User: The target is a bacterial ferritin: MLKAPMIEKLNEQMNLELYSSLLYQQMSAWCSFNSFEGAAAFLRRHAQEEMTHMQRLFDYLTDTGSLPRINTVQSPVAEYASLDELFRVTYEHEQLITSKIK
The starting design is a nanobody: EVQLVESGGGVVQPGGSLRLSCAASGFISDFVIMYWYRQAAGIERELIASIVGDEPLEYVDSVKGRFTISRDNSENTMYLQMNSLRAEDTGLYYCAKLKPSGGGFASSNEDDNHVWGQGTLVTVSS

In silico complex, binder last:
């Protein structure tokens, strides 16, 4: 049985992975709309990977007797000035995610 | 910070091929966009190709079908395969990577938003 601080940390991480998935999915839509098909493919693949990560945490919480809690999800930014700006945002998001896993 | 070093430039005849390499001094995340630019004498640098992870993003029309960008993440190296070279491809070729904003603000000057290599010279002549 997991202790409450660990449950809270795992649940927070699960919600962060969910947001990351939605962010990359939204970005892929902007890329497709603007005919950046390589970027769209890259981002869609990573959106699926983040969803898989989220699902693993969800299943772990359930398997150890905890109720996963999906929190309010902030709407991802839908419009970007350029492909460069979009990928600067993705890189900074990945750095933020990595720092929070600790 | 990560440093970039280009290699593989040289003198080649029209119709020939060259492969340029851009070696990074350390790890570059798959999420960082990387670029090849070129600069002919007296002209501003021109973006010619870009890549994120293993996905090519863009090619300038003048090189489509002739140039291929690729990236080997295990070697921290990006490549530009240049086929069917023409005299107008002559110039100094630079690799670059997108630079983090360092606090949420990006400069409108493209040079400030990139980490640049020093360049490698490609000369296409008979």
How does it sit on the target?

Reply: All structures and outcomes here are computed, not measured, so real binding may differ. Numbering runs sequentially along each chain, not by an antibody scheme.

The nanobody covers a helical face. In CDR1, F31 nestles among target Y24, F42, H46, T90 and E94. In CDR2, V52 and L57 meet hydrophobic surface, while D54 and E55 pair with target R45. In CDR3, L98 lies across target D84, F87 and R88, and S101 hydrogen-bonds to target E92.

User: What does L57→K do?

Reply: The mutant is far less likely to bind, by the model. Leucine rests against target A39 and L83, whereas lysine cannot be placed reliably. A charge probably suits this nonpolar patch poorly.

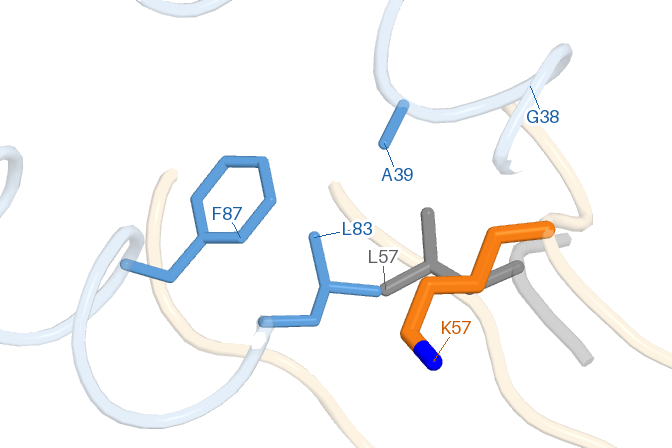
L57→K beside target G38, A39, L83 and F87, with the old side chain gray, the new one orange and target residues blue. Throughout, dashed lines are the polar contacts of just the one model drawn; the text follows the consensus of the predictions, so the two can differ.

User: And S101→T?

Reply: The predicted effect is neutral. Threonine keeps the hydroxyl, the hydrogen bonding to target E92 and the contact with target R88, so its extra methyl seems to add little. The start remains the working design.

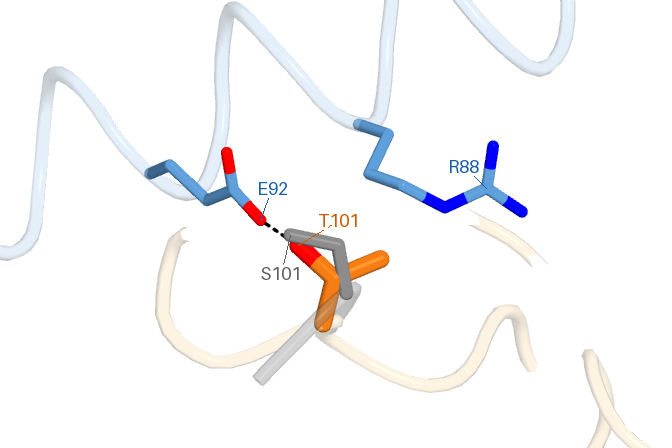
S101→T with target R88 and E92.

User: What about D30→E with H114→R?

Reply: The pair is favored by the calculation. In CDR1, D30 only grazes target F42, while the longer E30 lies against target F42 and H46. In CDR3, H114 hardly reaches target D84, but R114 forms a salt bridge with it. Y35 loses its packing on target D84, and S101 its backbone hydrogen bond to target E92. Added reach and complementary charge may both help, though neither mutation can be credited alone. Both enter the working design.

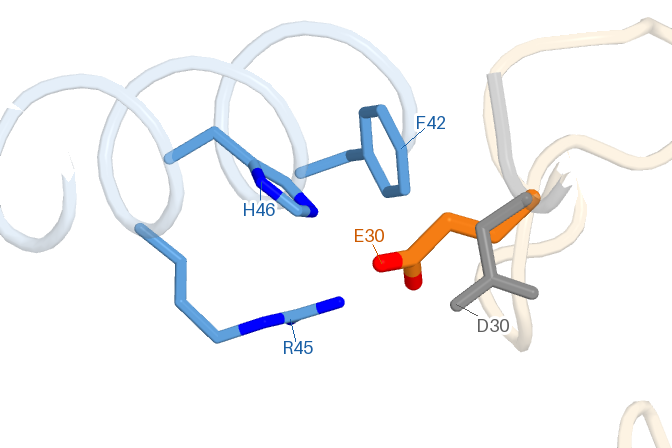
D30→E with target F42, R45 and H46.

User: How does L98→T fare?

Reply: It underperforms the working design in silico. Leucine presses against target D84 and R88, while threonine merely brushes that aspartate. It is probably too short to fill the space.

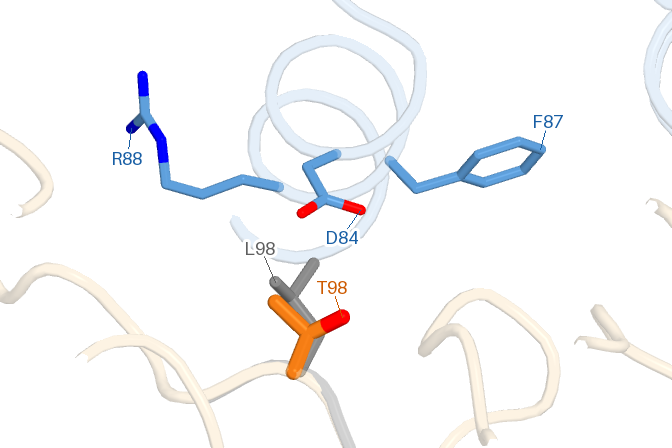
L98→T with target D84, F87 and R88.

User: What happens with E55→D?

Reply: The calculation shows no clear preference. The shorter acid still contacts target F42 and pairs with target R45, though the binder's D54 loses its own bridge to that arginine. The working design keeps E55.

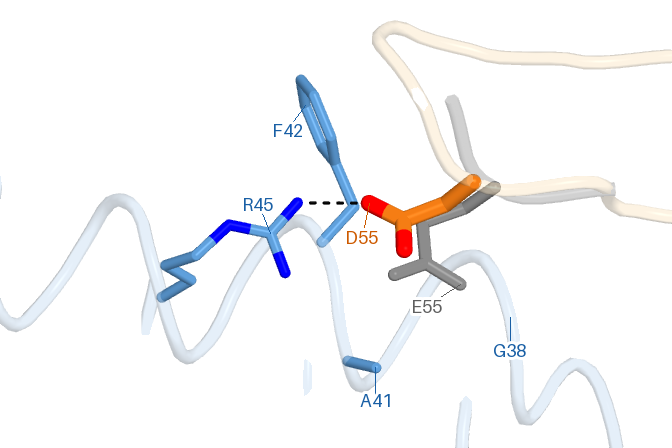
E55→D with target G38, A41, F42 and R45.

User: And P56→V together with F105→P?

Reply: The predicted effect is positive, and both are carried forward. Position 56 in CDR2 only skims target G38 before and after, and position 105 in CDR3 has no stable contact either way. The contacts do not explain the gain, although removing one proline and adding another could alter the loops' preferred shapes.

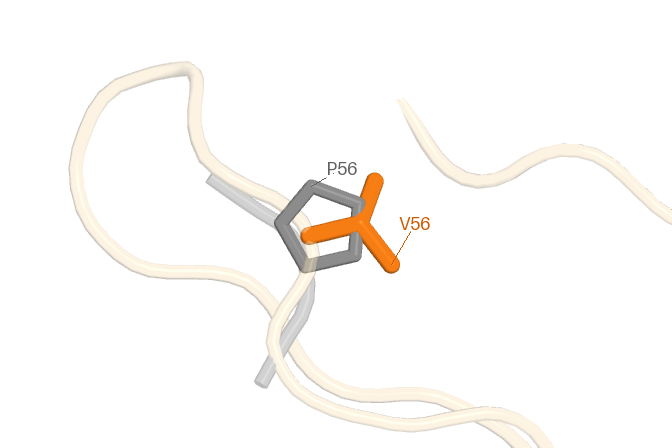
P56→V, with no target residue near enough to draw.

User: What of D54→Y with L98→I?

Reply: This mutant is disfavored by the calculation. Tyrosine gives up the salt bridge to target R45 and finds no lasting partner. Isoleucine keeps target D84 and R88 but loses target F87, perhaps because it branches closer to the backbone. Either loss could matter, and new contacts from L57 to target L83 and from A106 to target R88 do not compensate.

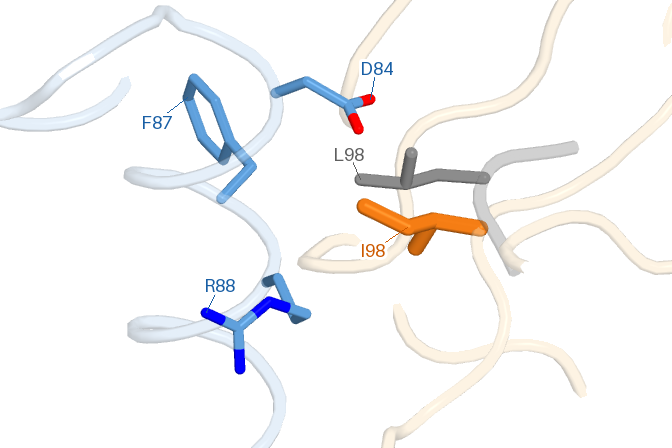
L98→I with target D84, F87 and R88.

User: And L98→R by itself?

Reply: The predicted effect is strongly negative. Arginine gains a salt bridge to target D84, but leaves target F87 and brings positive charge close to target R88. S101 also trades its hydrogen bond to target E92 for simple contact. Repulsion and lost hydrophobic packing plausibly outweigh the new bridge.

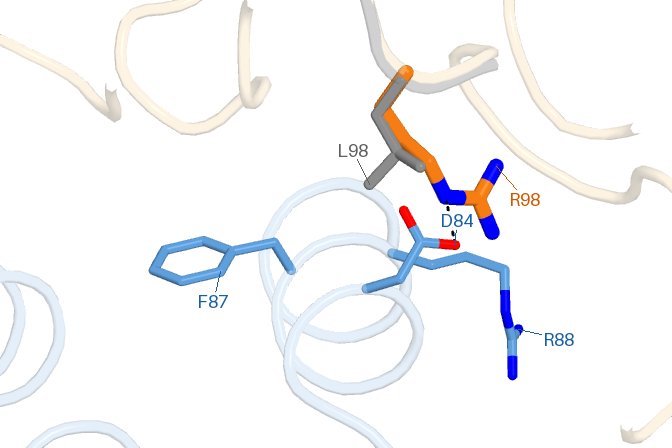
L98→R with target D84, F87 and R88.

User: What does A106→L do in CDR3?

Reply: It performs about the same in silico. Alanine scarcely meets target R88, whereas leucine spreads over target D84, E85 and R88, and G104 gains a backbone hydrogen bond to that arginine. Covering charged surface with a nonpolar group may earn little. A106 stays.

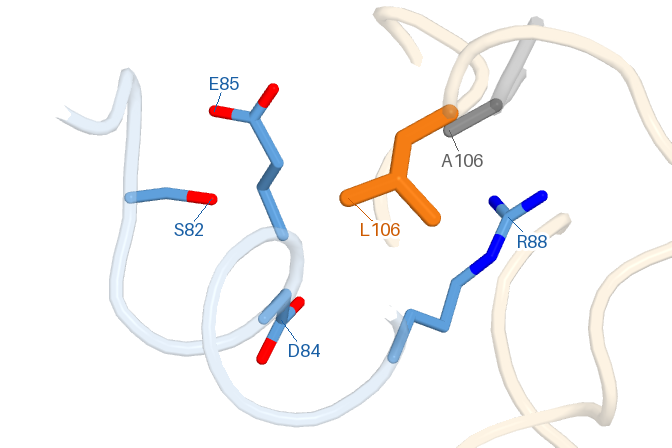
A106→L with target S82, D84, E85 and R88.

User: What about reversing a charge with E55→R?

Reply: By the model, the mutant is about as likely to bind. Arginine keeps target G38 and F42 and adds target A41, but faces target R45 with a like charge instead of a salt bridge. The binder's E30 now pairs with that arginine, which may offset the cost. The working design is unchanged.

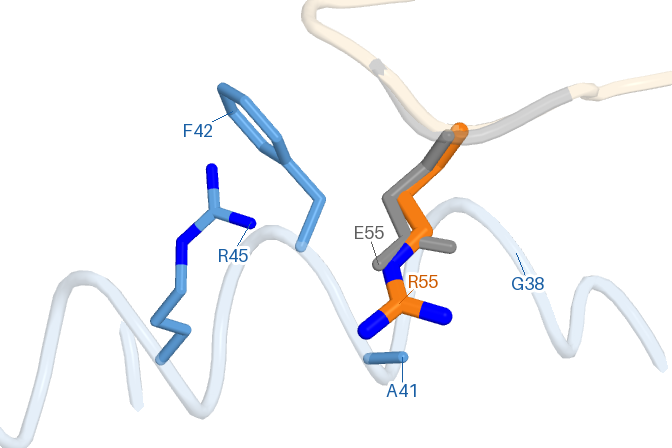
E55→R with target G38, A41, F42 and R45.

User: And L98→D with S101→H?

Reply: Together they underperform by a wide margin in silico. Aspartate abandons leucine's packing on target D84, F87 and R88 and sets a negative charge beside target D84. Histidine swaps the hydrogen bond to target E92 for bonding and packing with target R88. The other mutants at position 98 make aspartate the likelier cause, but its share is not isolated.

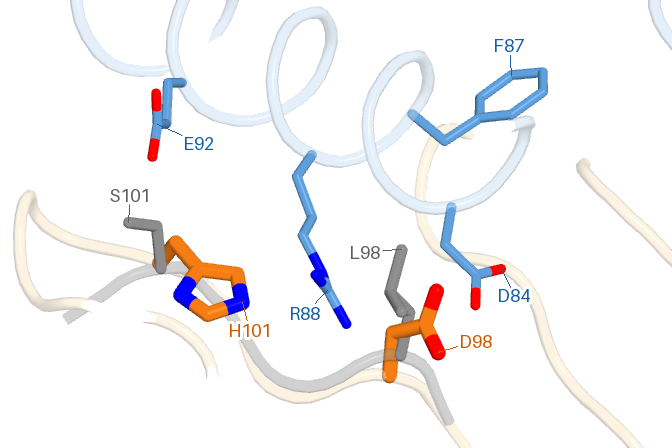
L98→D and S101→H with target D84, F87, R88 and E92.

User: How about V52→L with R114→K?

Reply: The model makes this mutant less likely to bind. Leucine keeps target F42 and F87 and adds target A39, lysine preserves the bridge to target D84, and S101 regains its backbone hydrogen bond to target E92. These contacts leave the decline unexplained. Crowding at 52 or lysine's different bonding geometry could contribute.

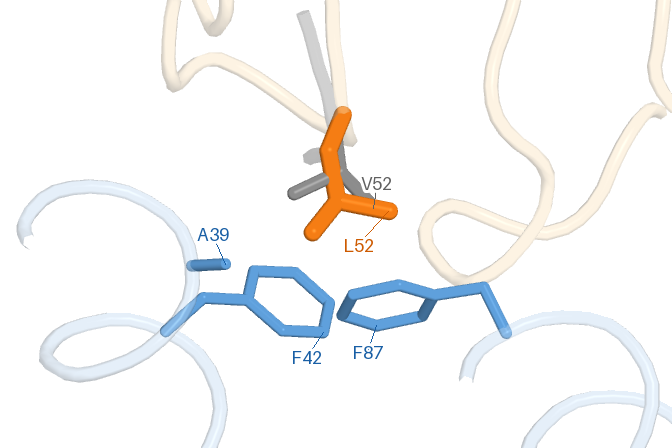
V52→L with target A39, F42 and F87.

User: What does E55→D do now that V56 and P105 are present?

Reply: Here it outperforms the working design in silico and is kept. Aspartate retains target F42 and the bridge to target R45 while letting go of target G38. Elsewhere, A106 settles against target R88, and Y35 loses its hydrogen bond to target D84. No contact clearly accounts for the gain. Since this mutation is neutral in the earlier background, its value may depend on the surrounding loops.

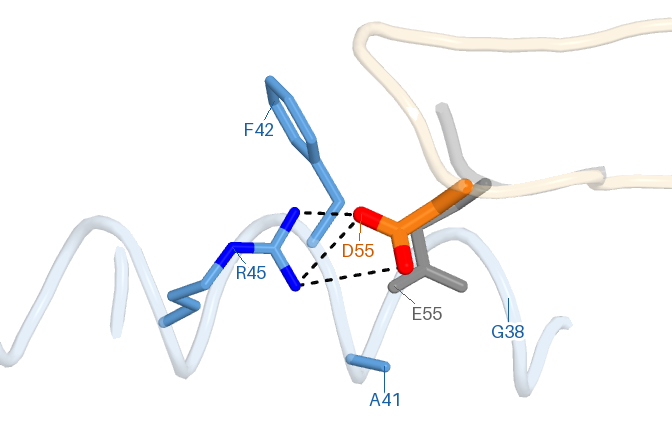
E55→D with target G38, A41, F42 and R45.

User: And L57→E with P105→E?

Reply: The predicted effect is negative. L57 lies on target G38 and A39, and P105 grazes target R88, but neither glutamate holds a contact. D55 also slips off target F42 and A106 off target R88, although CDR1 gains contacts with target F42, Y91 and E94. As with lysine, charge at 57 may be unwelcome, but the second mutation clouds that inference.

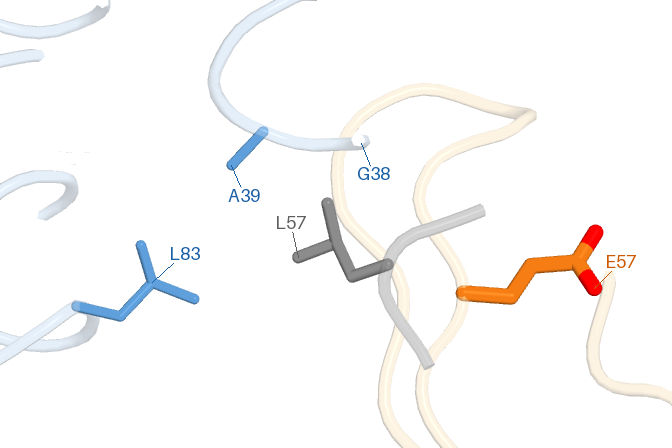
L57→E with target G38, A39 and L83.

User: What happens with F31→L?

Reply: The calculation disfavors it. Leucine still meets target F42, H46, T90 and E94 but no longer reaches target Y24. The larger, flat ring probably fills this aromatic-rich site better.

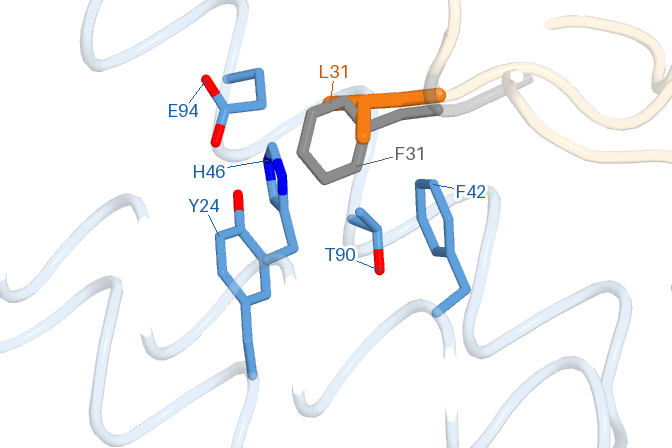
F31→L with target Y24, F42, H46, T90 and E94.

User: And D55→E with R114→H?

Reply: The pair is strongly disfavored by the calculation. Glutamate keeps target F42 and R45 and regains target G38, while histidine forfeits the salt bridge to target D84. A106 leaves target R88, though E30 recovers target F42 and Y35 its hydrogen bond to target D84. D55→E alone would just undo the previous gain, so the large drop suggests that R114 matters too.

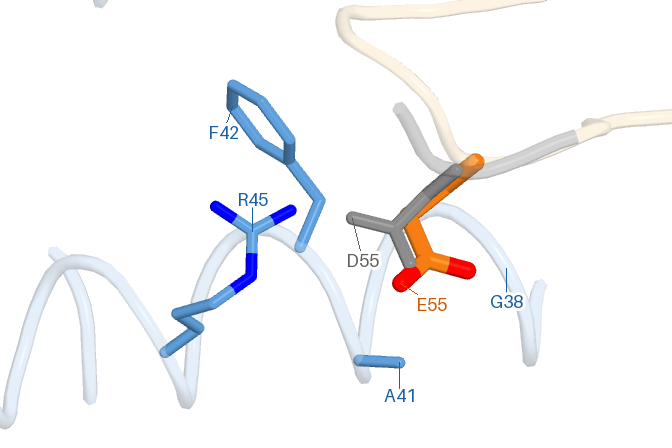
D55→E with target G38, A41, F42 and R45.

User: Which design comes out best overall?

Reply: The one carrying D30→E, E55→D, P56→V, F105→P and H114→R. It far outperforms the start in silico, and its interface is predicted with moderate confidence.

Its sequence is: EVQLVESGGGVVQPGGSLRLSCAASGFISEFVIMYWYRQAAGIERELIASIVGDDVLEYVDSVKGRFTISRDNSENTMYLQMNSLRAEDTGLYYCAKLKPSGGGPASSNEDDNRVWGQGTLVTVSS

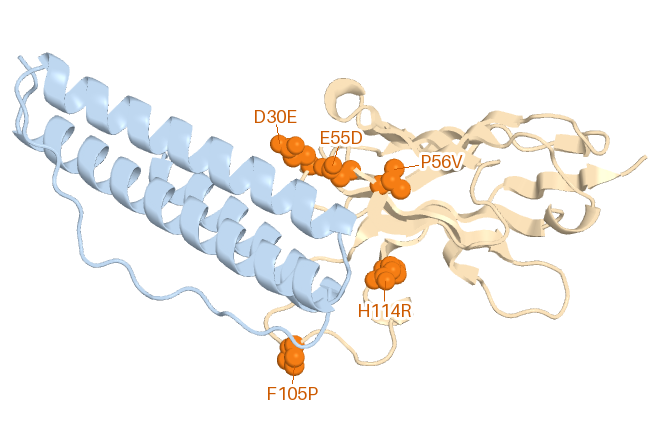
The final complex, with the target pale blue, the binder pale orange and side chains that differ from the start as orange spheres.

User: What does this target want from a binder?

Reply: The predictions favor a close-fitting hydrophobic center with complementary charges around it. That means an aromatic ring at binder position 31 reaching target Y24, leucine at 57 by target A39, and leucine at 98 spanning target D84, F87 and R88. The binder's I33 and V52 also cover target F87, while S29, V32 and P100 meet target Y91.

Around that center, the favored design has arginine at 114 for target D84, a hydroxyl at 101 for target E92, and an acid within reach of target R45, here D55. E30, V56 and P105 are favored as parts of pairs, so their separate worth is unknown.

The predictions argue against charge at 57 or 98 and against smaller side chains at 31 or 98. Extra contact alone, as with leucine at 106, brings no expected gain in binding.